# Tuning a nanobody against a SiaC family protein

The target is a SiaC family regulatory phosphoprotein domain-containing protein from an unclassified Bacteroidota bacterium, and the sequence here may be just one domain of it. The nanobody's site is mostly helical, with acidic side chains near a hydrophobic patch and an adjoining loop.

Target sequence: MKPLIIEPTFDTPEIVLDKQKGHFSFSGRSMPENPKEFFNPIIEWIDSYMKNPLNETHVIFKLEYFNTVSSRRIMEILEQFSELLNSGNKIKIDWYYEENDLDMKKAGEEFSIIVGIPIETLIVN

Starting nanobody: QVQLVESGGGLVQPGRSLRLSCAASGYNLGNAYRAWYRQAPGKQRELVASISFSGKLNYADSVKGRFTISRDNGKNTVYLQMNSLKPEDTAVYYCNVNRNEYWGQGTQVTVSS

In silico complex, binder last:
Amino acid sequence: MKPLIIEPTFDTPEIVLDKQKGHFSFSGRSMPENPKEFFNPIIEWIDSYMKNPLNETHVIFKLEYFNTVSSRRIMEILEQFSELLNSGNKIKIDWYYEENDLDMKKAGEEFSIIVGIPIETLIVN
Amino acid sequence: QVQLVESGGGLVQPGRSLRLSCAASGYNLGNAYRAWYRQAPGKQRELVASISFSGKLNYADSVKGRFTISRDNGKNTVYLQMNSLKPEDTAVYYCNVNRNEYWGQGTQVTVSS
Repeated sequence: MKPLIIEPTFDTPEIVLDKQKGHFSFSGRSMPENPKEFFNPIIEWIDSYMKNPLNETHVIFKLEYFNTVSSRRIMEILEQFSELLNSGNKIKIDWYYEENDLDMKKAGEEFSIIVGIPIETLIVN
Repeated sequence: QVQLVESGGGLVQPGRSLRLSCAASGYNLGNAYRAWYRQAPGKQRELVASISFSGKLNYADSVKGRFTISRDNGKNTVYLQMNSLKPEDTAVYYCNVNRNEYWGQGTQVTVSS
């Protein structure tokens, strides 16, 4: 399965989705001008991954900022990953926040409840 | 912080119906994910029905067409309507949020003649 790697811009996060290396990460700022164009390839990649996922999937979010449209897309992505729990696969979601950004910590906690997926909130080093 | 209380279980004859309720407190769940699981004696806990944030419904094959999950966001409550009950549906039914630590205490459903 070919990895999906998207380089960051000022307005869009870095995306690394690599099954062979077992690396799944989302980092940076998310306020894309065209949200469908940015997120659709990511959502499609994850749909394909779900057909034959790893026994354990470790996903890392290190977001500095995201707008309301991105919030809905992030919840959609988390919901896709939560399907692993329906099939008995293991998932670990790490949600990083800066020590002084308690709103980001709260967002991770709220996403966990809303989506129905365990999320661990961690301070950025 | 989310506290869940199930109700509506009981002893019923095959072919009858029951409606389970799960009231949440300590947090307003809105459209958040909720699920019903069940565990029969000597068996593993299994998913019965779920309703996702986006409104996607999932049912175990053994209950499809007979059970319906629904939610009332104004009452912070999720329901399981169980029709055409069979002895195989006998189990403790649990309400769940976030698939992890937010479980109700369970309500017994017994279907027997």

Residues are numbered sequentially along each chain, without an antibody numbering scheme. At the outset, the nanobody's first binding loop, CDR1, lies against target Ile113 and Ile114. CDR2 faces target Glu79 and Glu83, while CDR3 reaches target Leu85, Asn86, Ile113 and the loop around Gly116.

However believable they look, the structures and binding effects here are computed, not measured. Each mutant is compared with the parent sequence, meaning the best design up to that point.

## Ala32Gly

What happens when this CDR1 alanine loses its methyl group? Predicted affinity falls. Ala32 rests against target Ile113 and Ile114, whereas glycine only grazes Ile114. In this sequence, nothing appears to make up for the lost hydrophobic contact.

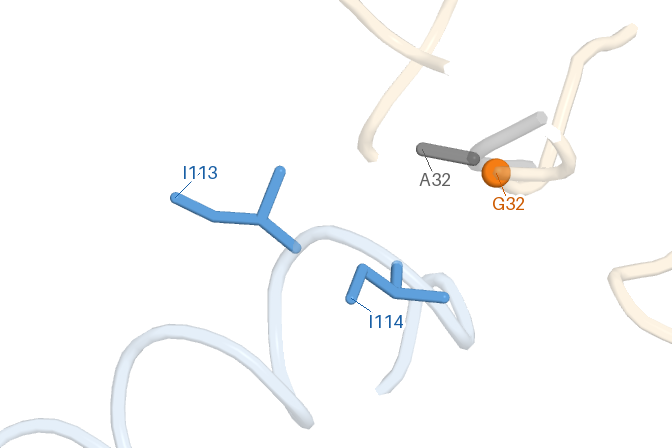
Ala32Gly near target Ile113 and Ile114, with the old side chain gray, the new one orange and target residues blue. Only one of the repeated predictions is pictured each time, with dashes for its possible hydrogen bonds; the discussion ignores those that don't recur across predictions.

## Tyr33Val/Tyr102Gly

Can smaller residues replace tyrosines in CDR1 and CDR3? The mutant ranks far lower. Tyr33 makes a backbone-to-backbone hydrogen bond with target Ile114 and lies against Val115 and Gly116, while Tyr102 covers target Ile113. With both rings gone, the nanobody cannot be placed reliably, and either swap could be responsible.

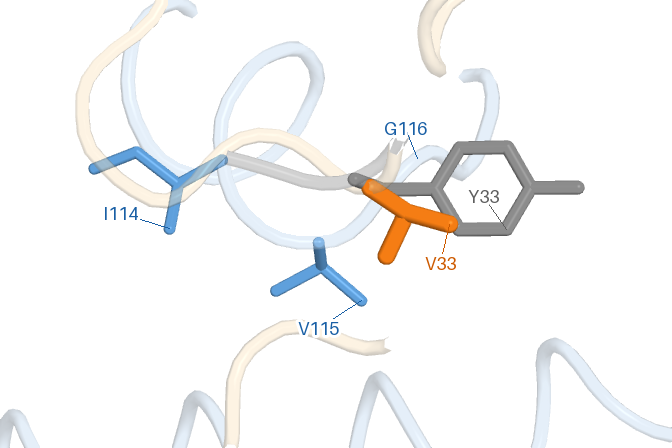
Tyr33Val overlaid on the parent's pose, beside target Ile114, Val115 and Gly116.

## Lys56Gln/Arg99Ile

What about neutralizing two positive charges? This is expected to reduce affinity sharply. In CDR2, Lys56 forms a salt bridge with target Glu83. In CDR3, Arg99 leans on target Leu85 and Gly116, hydrogen bonding to Asn86 and the Gly116 backbone. Glutamine lacks the charge and isoleucine the side-chain donors, which may explain why no convincing bound arrangement emerges. Their effects cannot be separated.

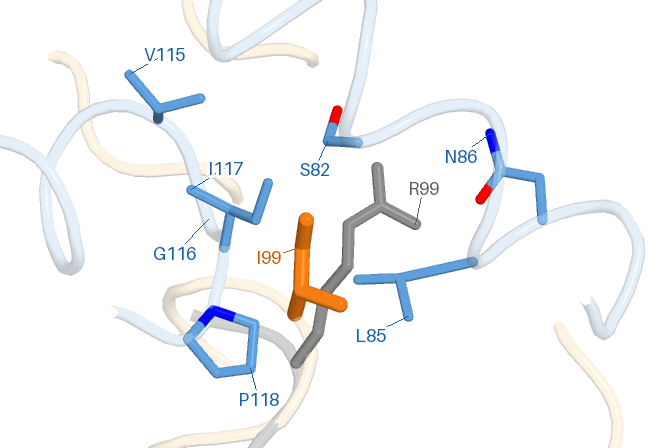
Arg99Ile overlaid on the parent's pose, with target residues including Leu85, Asn86 and Gly116.

## Asn31Pro/Glu101Tyr

How does the nanobody respond to proline in CDR1 and tyrosine in CDR3? Predicted affinity rises, and both swaps enter the parent sequence. Neither position touches the target consistently, before or after. Elsewhere, Phe53 gains a backbone hydrogen bond to target Glu79, and Asn98 settles against target Ile113. Proline may stiffen its loop, or losing a negative charge may suit this acidic site, but neither swap can take sole credit.

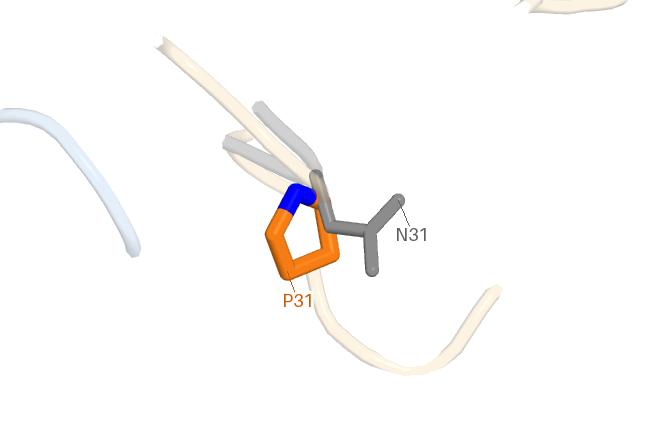
Asn31Pro, with no target residue close enough to draw.

## Ala32Gly again

How does glycine fare next to the new proline? It is predicted to be very harmful. Ala32 contacts target Ile114 in the parent, and without its methyl group the nanobody has no dependable placement. That small contact may help seat the loop in this sequence.

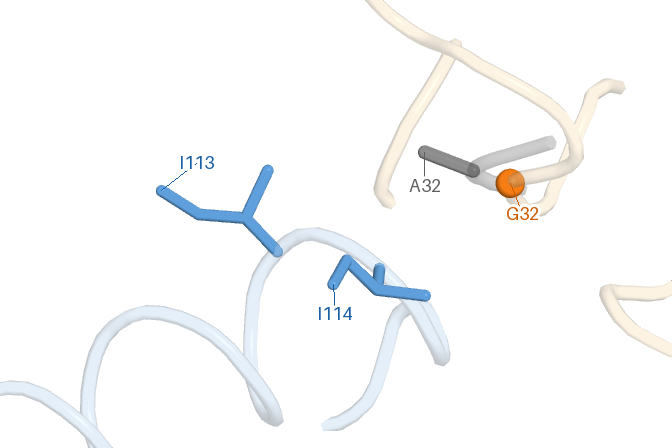
Ala32Gly beside target Ile113 and Ile114.

## Phe53Arg

Does arginine suit this CDR2 position? The mutant ranks lower. Both side chains lie against target Met75 and Ile114, but arginine trades a backbone hydrogen bond to target Glu79 for a salt bridge. Other contacts shift too: Val97 replaces Asn98 against target Ile113, for example. The salt bridge probably fails to repay the cost of putting a charge against hydrophobic neighbors.

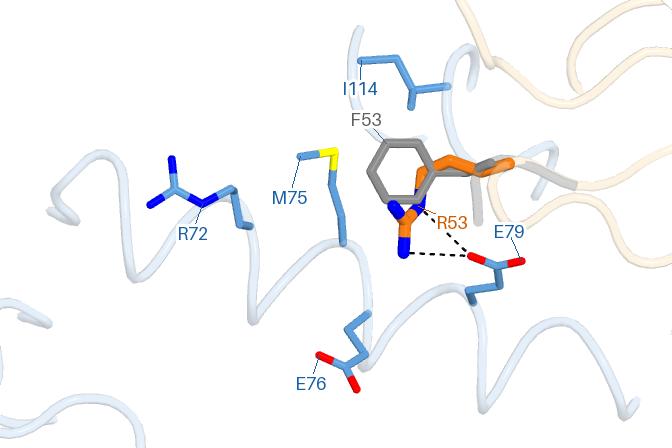
Phe53Arg with target residues including Met75, Glu79 and Ile114.

## Asn58Lys/Asn98Lys

What do two extra lysines bring? Together they are expected to reduce affinity. CDR2 position 58 only brushes target Asn86 either way. In CDR3, Lys98 keeps asparagine's hydrogen bond to target Ser112 but leans on that serine instead of Ile113, and Arg99 loses its packing against target Gly116. Poorer packing may be the cause, though neither lysine is tested alone.

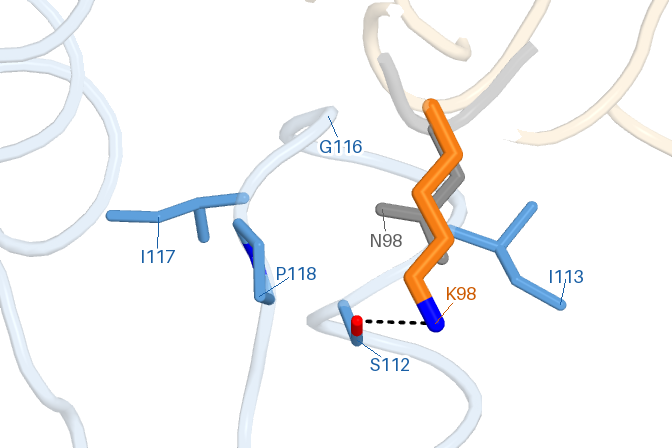
Asn98Lys with target residues including Ser112, Ile113 and Gly116.

## Tyr33Glu

Can an acid take the place of this CDR1 ring? Predicted affinity falls steeply. Tyr33 pairs its backbone with target Ile114 and covers Gly116, but the glutamate mutant finds no reliable binding position. Glutamate has the same backbone groups, so the likely trouble is a charged side chain on a largely nonpolar surface.

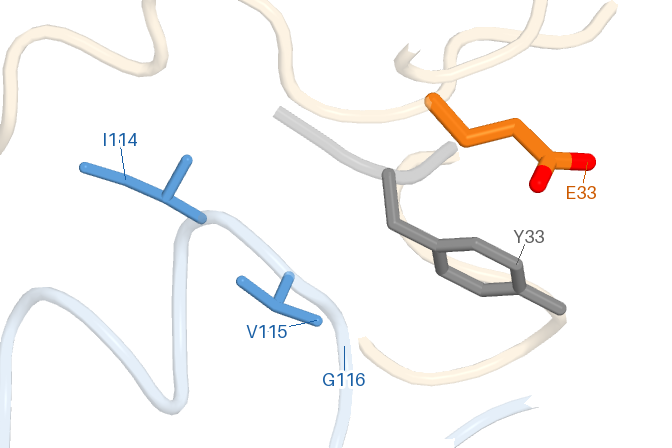
Tyr33Glu beside target Ile114, Val115 and Gly116.

## Asn98Gly

What if CDR3 position 98 has no side chain? The swap is expected to enhance affinity greatly, and it is carried forward. Asn98 hydrogen bonds to target Ser112 and rests on Ile113, while glycine merely skims target Ile113 and Gly116. However, the nanobody's Tyr101 now moves in, hydrogen bonding to target Ser112 and lying across both Ser112 and Ile113. Glycine seems to supply the room or flexibility for a larger residue to take over the job.

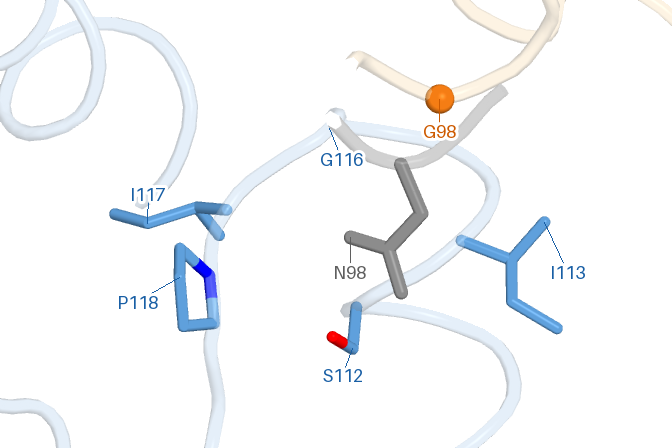
Asn98Gly with target residues including Ser112, Ile113 and Gly116.

## Tyr27Asn

Does CDR1 need a ring at position 27? The swap is predicted to be harmless, though it brings no gain and is not kept. By now Tyr27 hardly reaches target Glu110, and asparagine makes no lasting contact, so there is apparently little to lose.

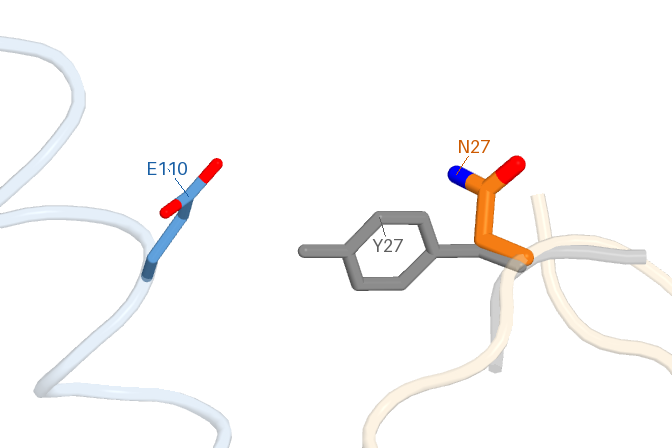
Tyr27Asn beside target Glu110.

## Ala32Ser

What does adding a hydroxyl at position 32 do? Predicted affinity stays about level, and the parent sequence keeps alanine. Serine sits against target Ile114 just as alanine does, and is presumably small enough to fit the same space.

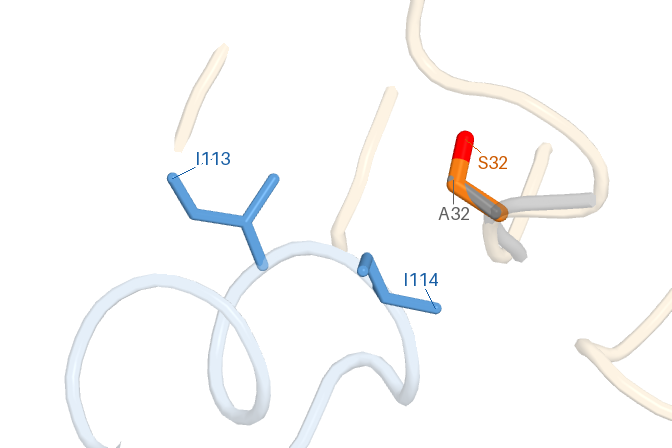
Ala32Ser beside target Ile113 and Ile114.

## Tyr33Asp/Ser54Ala

How do aspartate in CDR1 and alanine in CDR2 fare together? The mutant ranks far lower. In the parent, Tyr33 bonds to the backbone of target Ile114, and Ser54 holds target Glu79 through both backbone and hydroxyl. The mutant yields no trustworthy complex. Aspartate may repeat the trouble seen with glutamate at 33, but the missing hydroxyl could also contribute.

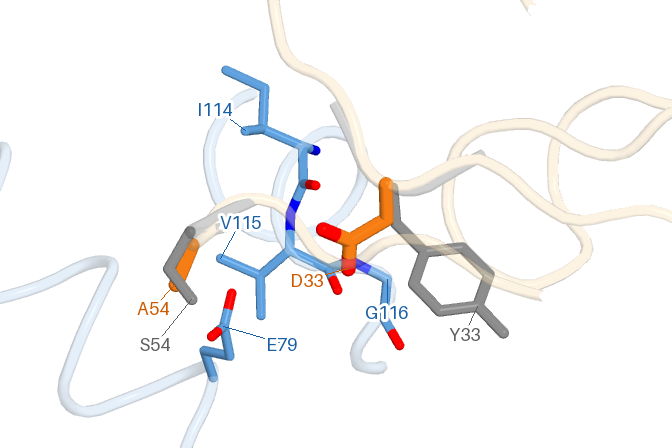
Tyr33Asp/Ser54Ala overlaid on the parent's pose, with target Glu79, Ile114, Val115 and Gly116.

## Ala32Gly revisited

What does glycine at 32 do with Gly98 in place? This time it is predicted to be helpful, and it joins the parent sequence. Position 32 again gives up most of its contact with target Ile114, but the nanobody's Leu29 now nestles against target Glu110, Ile113 and Ile114. A methyl contact is exchanged for a larger leucine contact. Since this background differs from the previous attempt only at 98, the CDR3 change seems to make that trade possible.

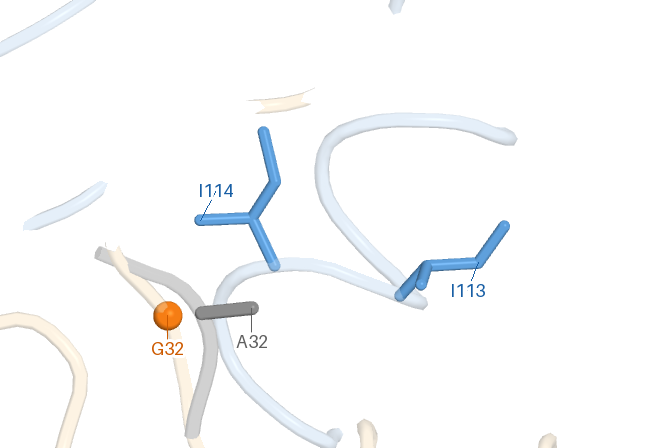
Ala32Gly with target Ile113 and Ile114.

## Tyr33Leu

Can a hydrophobic leucine stand in for this tyrosine? Predicted affinity falls. The backbone bond to target Ile114 survives, but the side chain shifts from target Gly116 to Val115. Leu29 also loses its packing against target Glu110, as does Ser52 against target Glu79. A flat ring may fit here better than a branched chain, although leucine is tolerated better than glutamate.

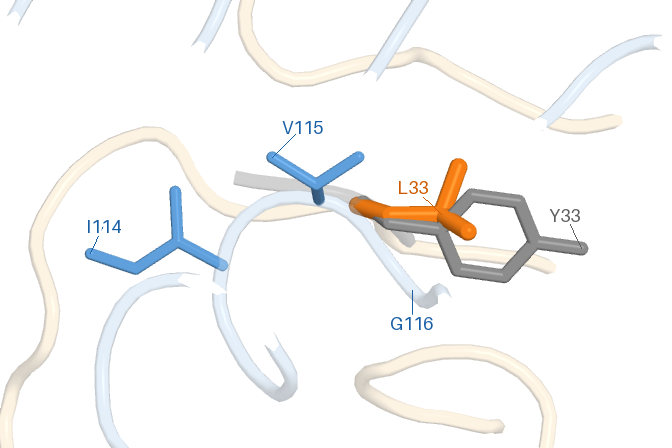
Tyr33Leu beside target Ile114, Val115 and Gly116.

## Gly32Leu

What about a larger side chain at 32? It is expected to reduce affinity substantially. Where glycine scarcely meets target Ile114, leucine presses on both Ile113 and Ile114. Yet Leu29 loses its hold on both of those target residues and on Glu110. The two leucines appear to compete for one patch, with position 29 the better place to reach it from.

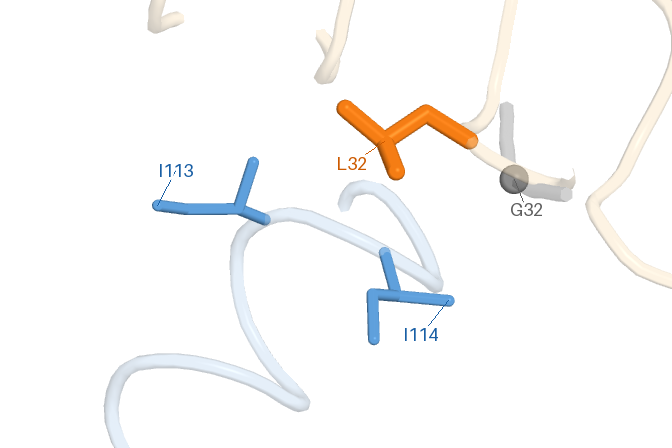
Gly32Leu beside target Ile113 and Ile114.

## Tyr101Arg

Can arginine do the work of this CDR3 tyrosine? The mutant ranks much lower. Arginine retains the hydrogen bond to target Ser112 but loses the ring's close fit over Ser112 and Ile113. Leu29 also leaves target Ile113, although Tyr102 gains contact there. This suggests that the hydrogen bond alone is not enough.

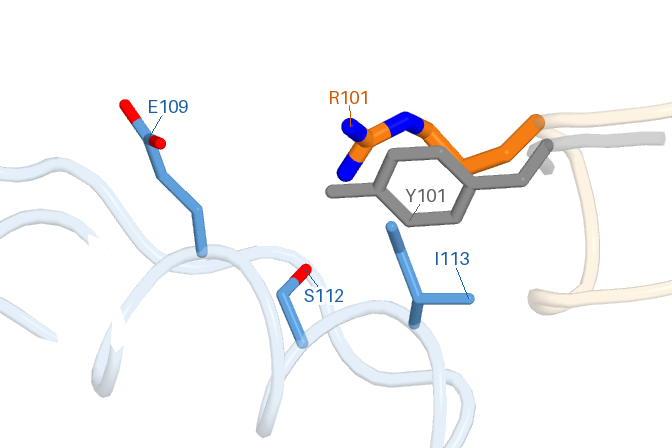
Tyr101Arg beside target Glu109, Ser112 and Ile113.

## Tyr101Trp

How does tryptophan compare at the same position? Predicted affinity is essentially unchanged, so tyrosine stays. Tryptophan reproduces both the hydrogen bond to target Ser112 and the packing over Ser112 and Ile113, while Tyr102 adds a contact with target Ile113. An aromatic ring bearing a polar group seems to be what counts.

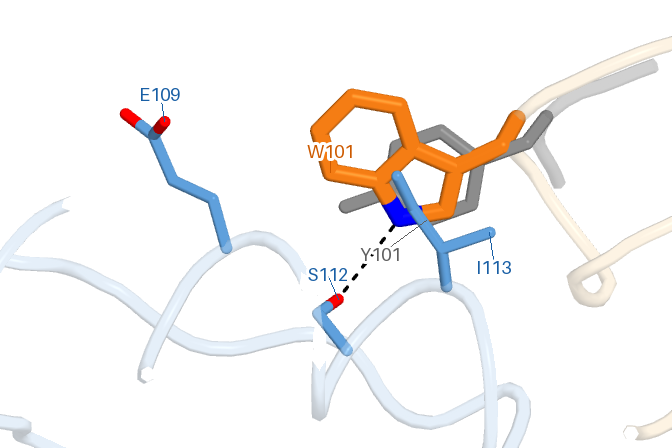
Tyr101Trp beside target Glu109, Ser112 and Ile113.

## Pro31Asp

What happens when the CDR1 proline becomes aspartate? The swap is predicted to be strongly harmful. Proline has only a glancing contact with target Ile114, and aspartate has no steady one, but Leu29 comes away from target Glu110, Ile113 and Ile114. Proline may hold the loop in the shape that presents Leu29, and an added negative charge may also be unwelcome near this acidic surface.

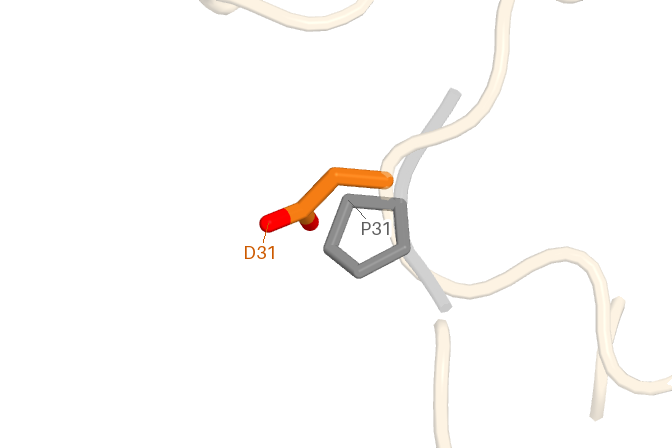
Pro31Asp, with no target residue near enough to show.

## Lys56Arg

Does it matter which positive residue occupies this CDR2 position? The mutant ranks about the same, and lysine remains. Arginine rests against target Glu83 without making lysine's salt bridge. Keeping a positive charge nearby may be sufficient.

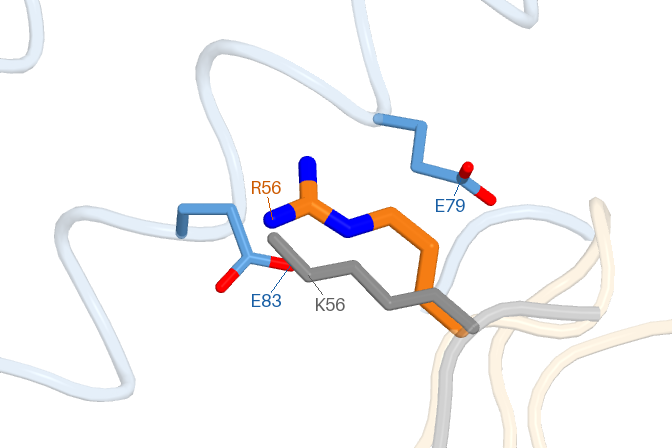
Lys56Arg beside target Glu79 and Glu83.

## The resulting design

The best design carries Asn31Pro/Ala32Gly/Asn98Gly/Glu101Tyr. It ranks far higher than the starting nanobody, and its interface is predicted with confidence.

Final nanobody: QVQLVESGGGLVQPGRSLRLSCAASGYNLGPGYRAWYRQAPGKQRELVASISFSGKLNYADSVKGRFTISRDNGKNTVYLQMNSLKPEDTAVYYCNVGRNYYWGQGTQVTVSS

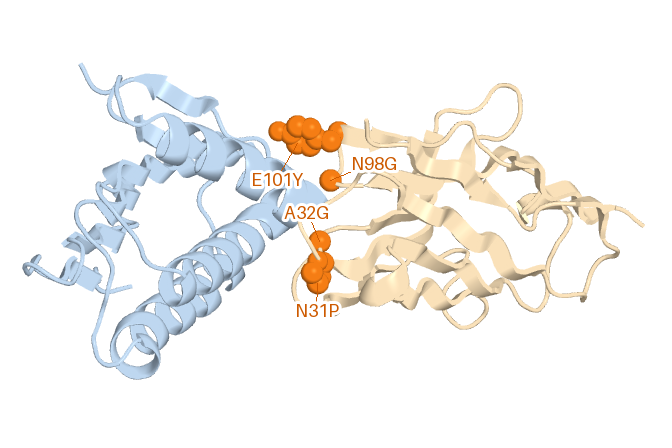
The whole final complex, with the target pale blue, the nanobody pale orange and side chains that differ from the start as orange spheres.

## What this target wants from a binder

The predictions favor hydrophobic cover for target Ile113 and Ile114. The nanobody supplies it with Leu29, with Phe53, which also reaches target Met75, and with tyrosine or tryptophan at 101, which also hydrogen bonds to target Ser112. Tyrosine is the best residue tried at 33, where it pairs with the backbone of target Ile114 and lies over Gly116.

Polar contacts complete the modelled interface. Ser52, Ser54 and the Phe53 backbone bond to target Glu79, a positive residue at 56 meets target Glu83, and Arg99 links target Asn86 and Gly116. The individual worth of the serines and Arg99 remains untested.

The predictions also favor residues that seem to help their neighbors reach the target: proline at 31, glycine at 98 and, only once Gly98 is present, glycine at 32. They argue against acids at 31 or 33, arginine at 53 or 101, and a bulky side chain at 32, even one that makes new contacts of its own.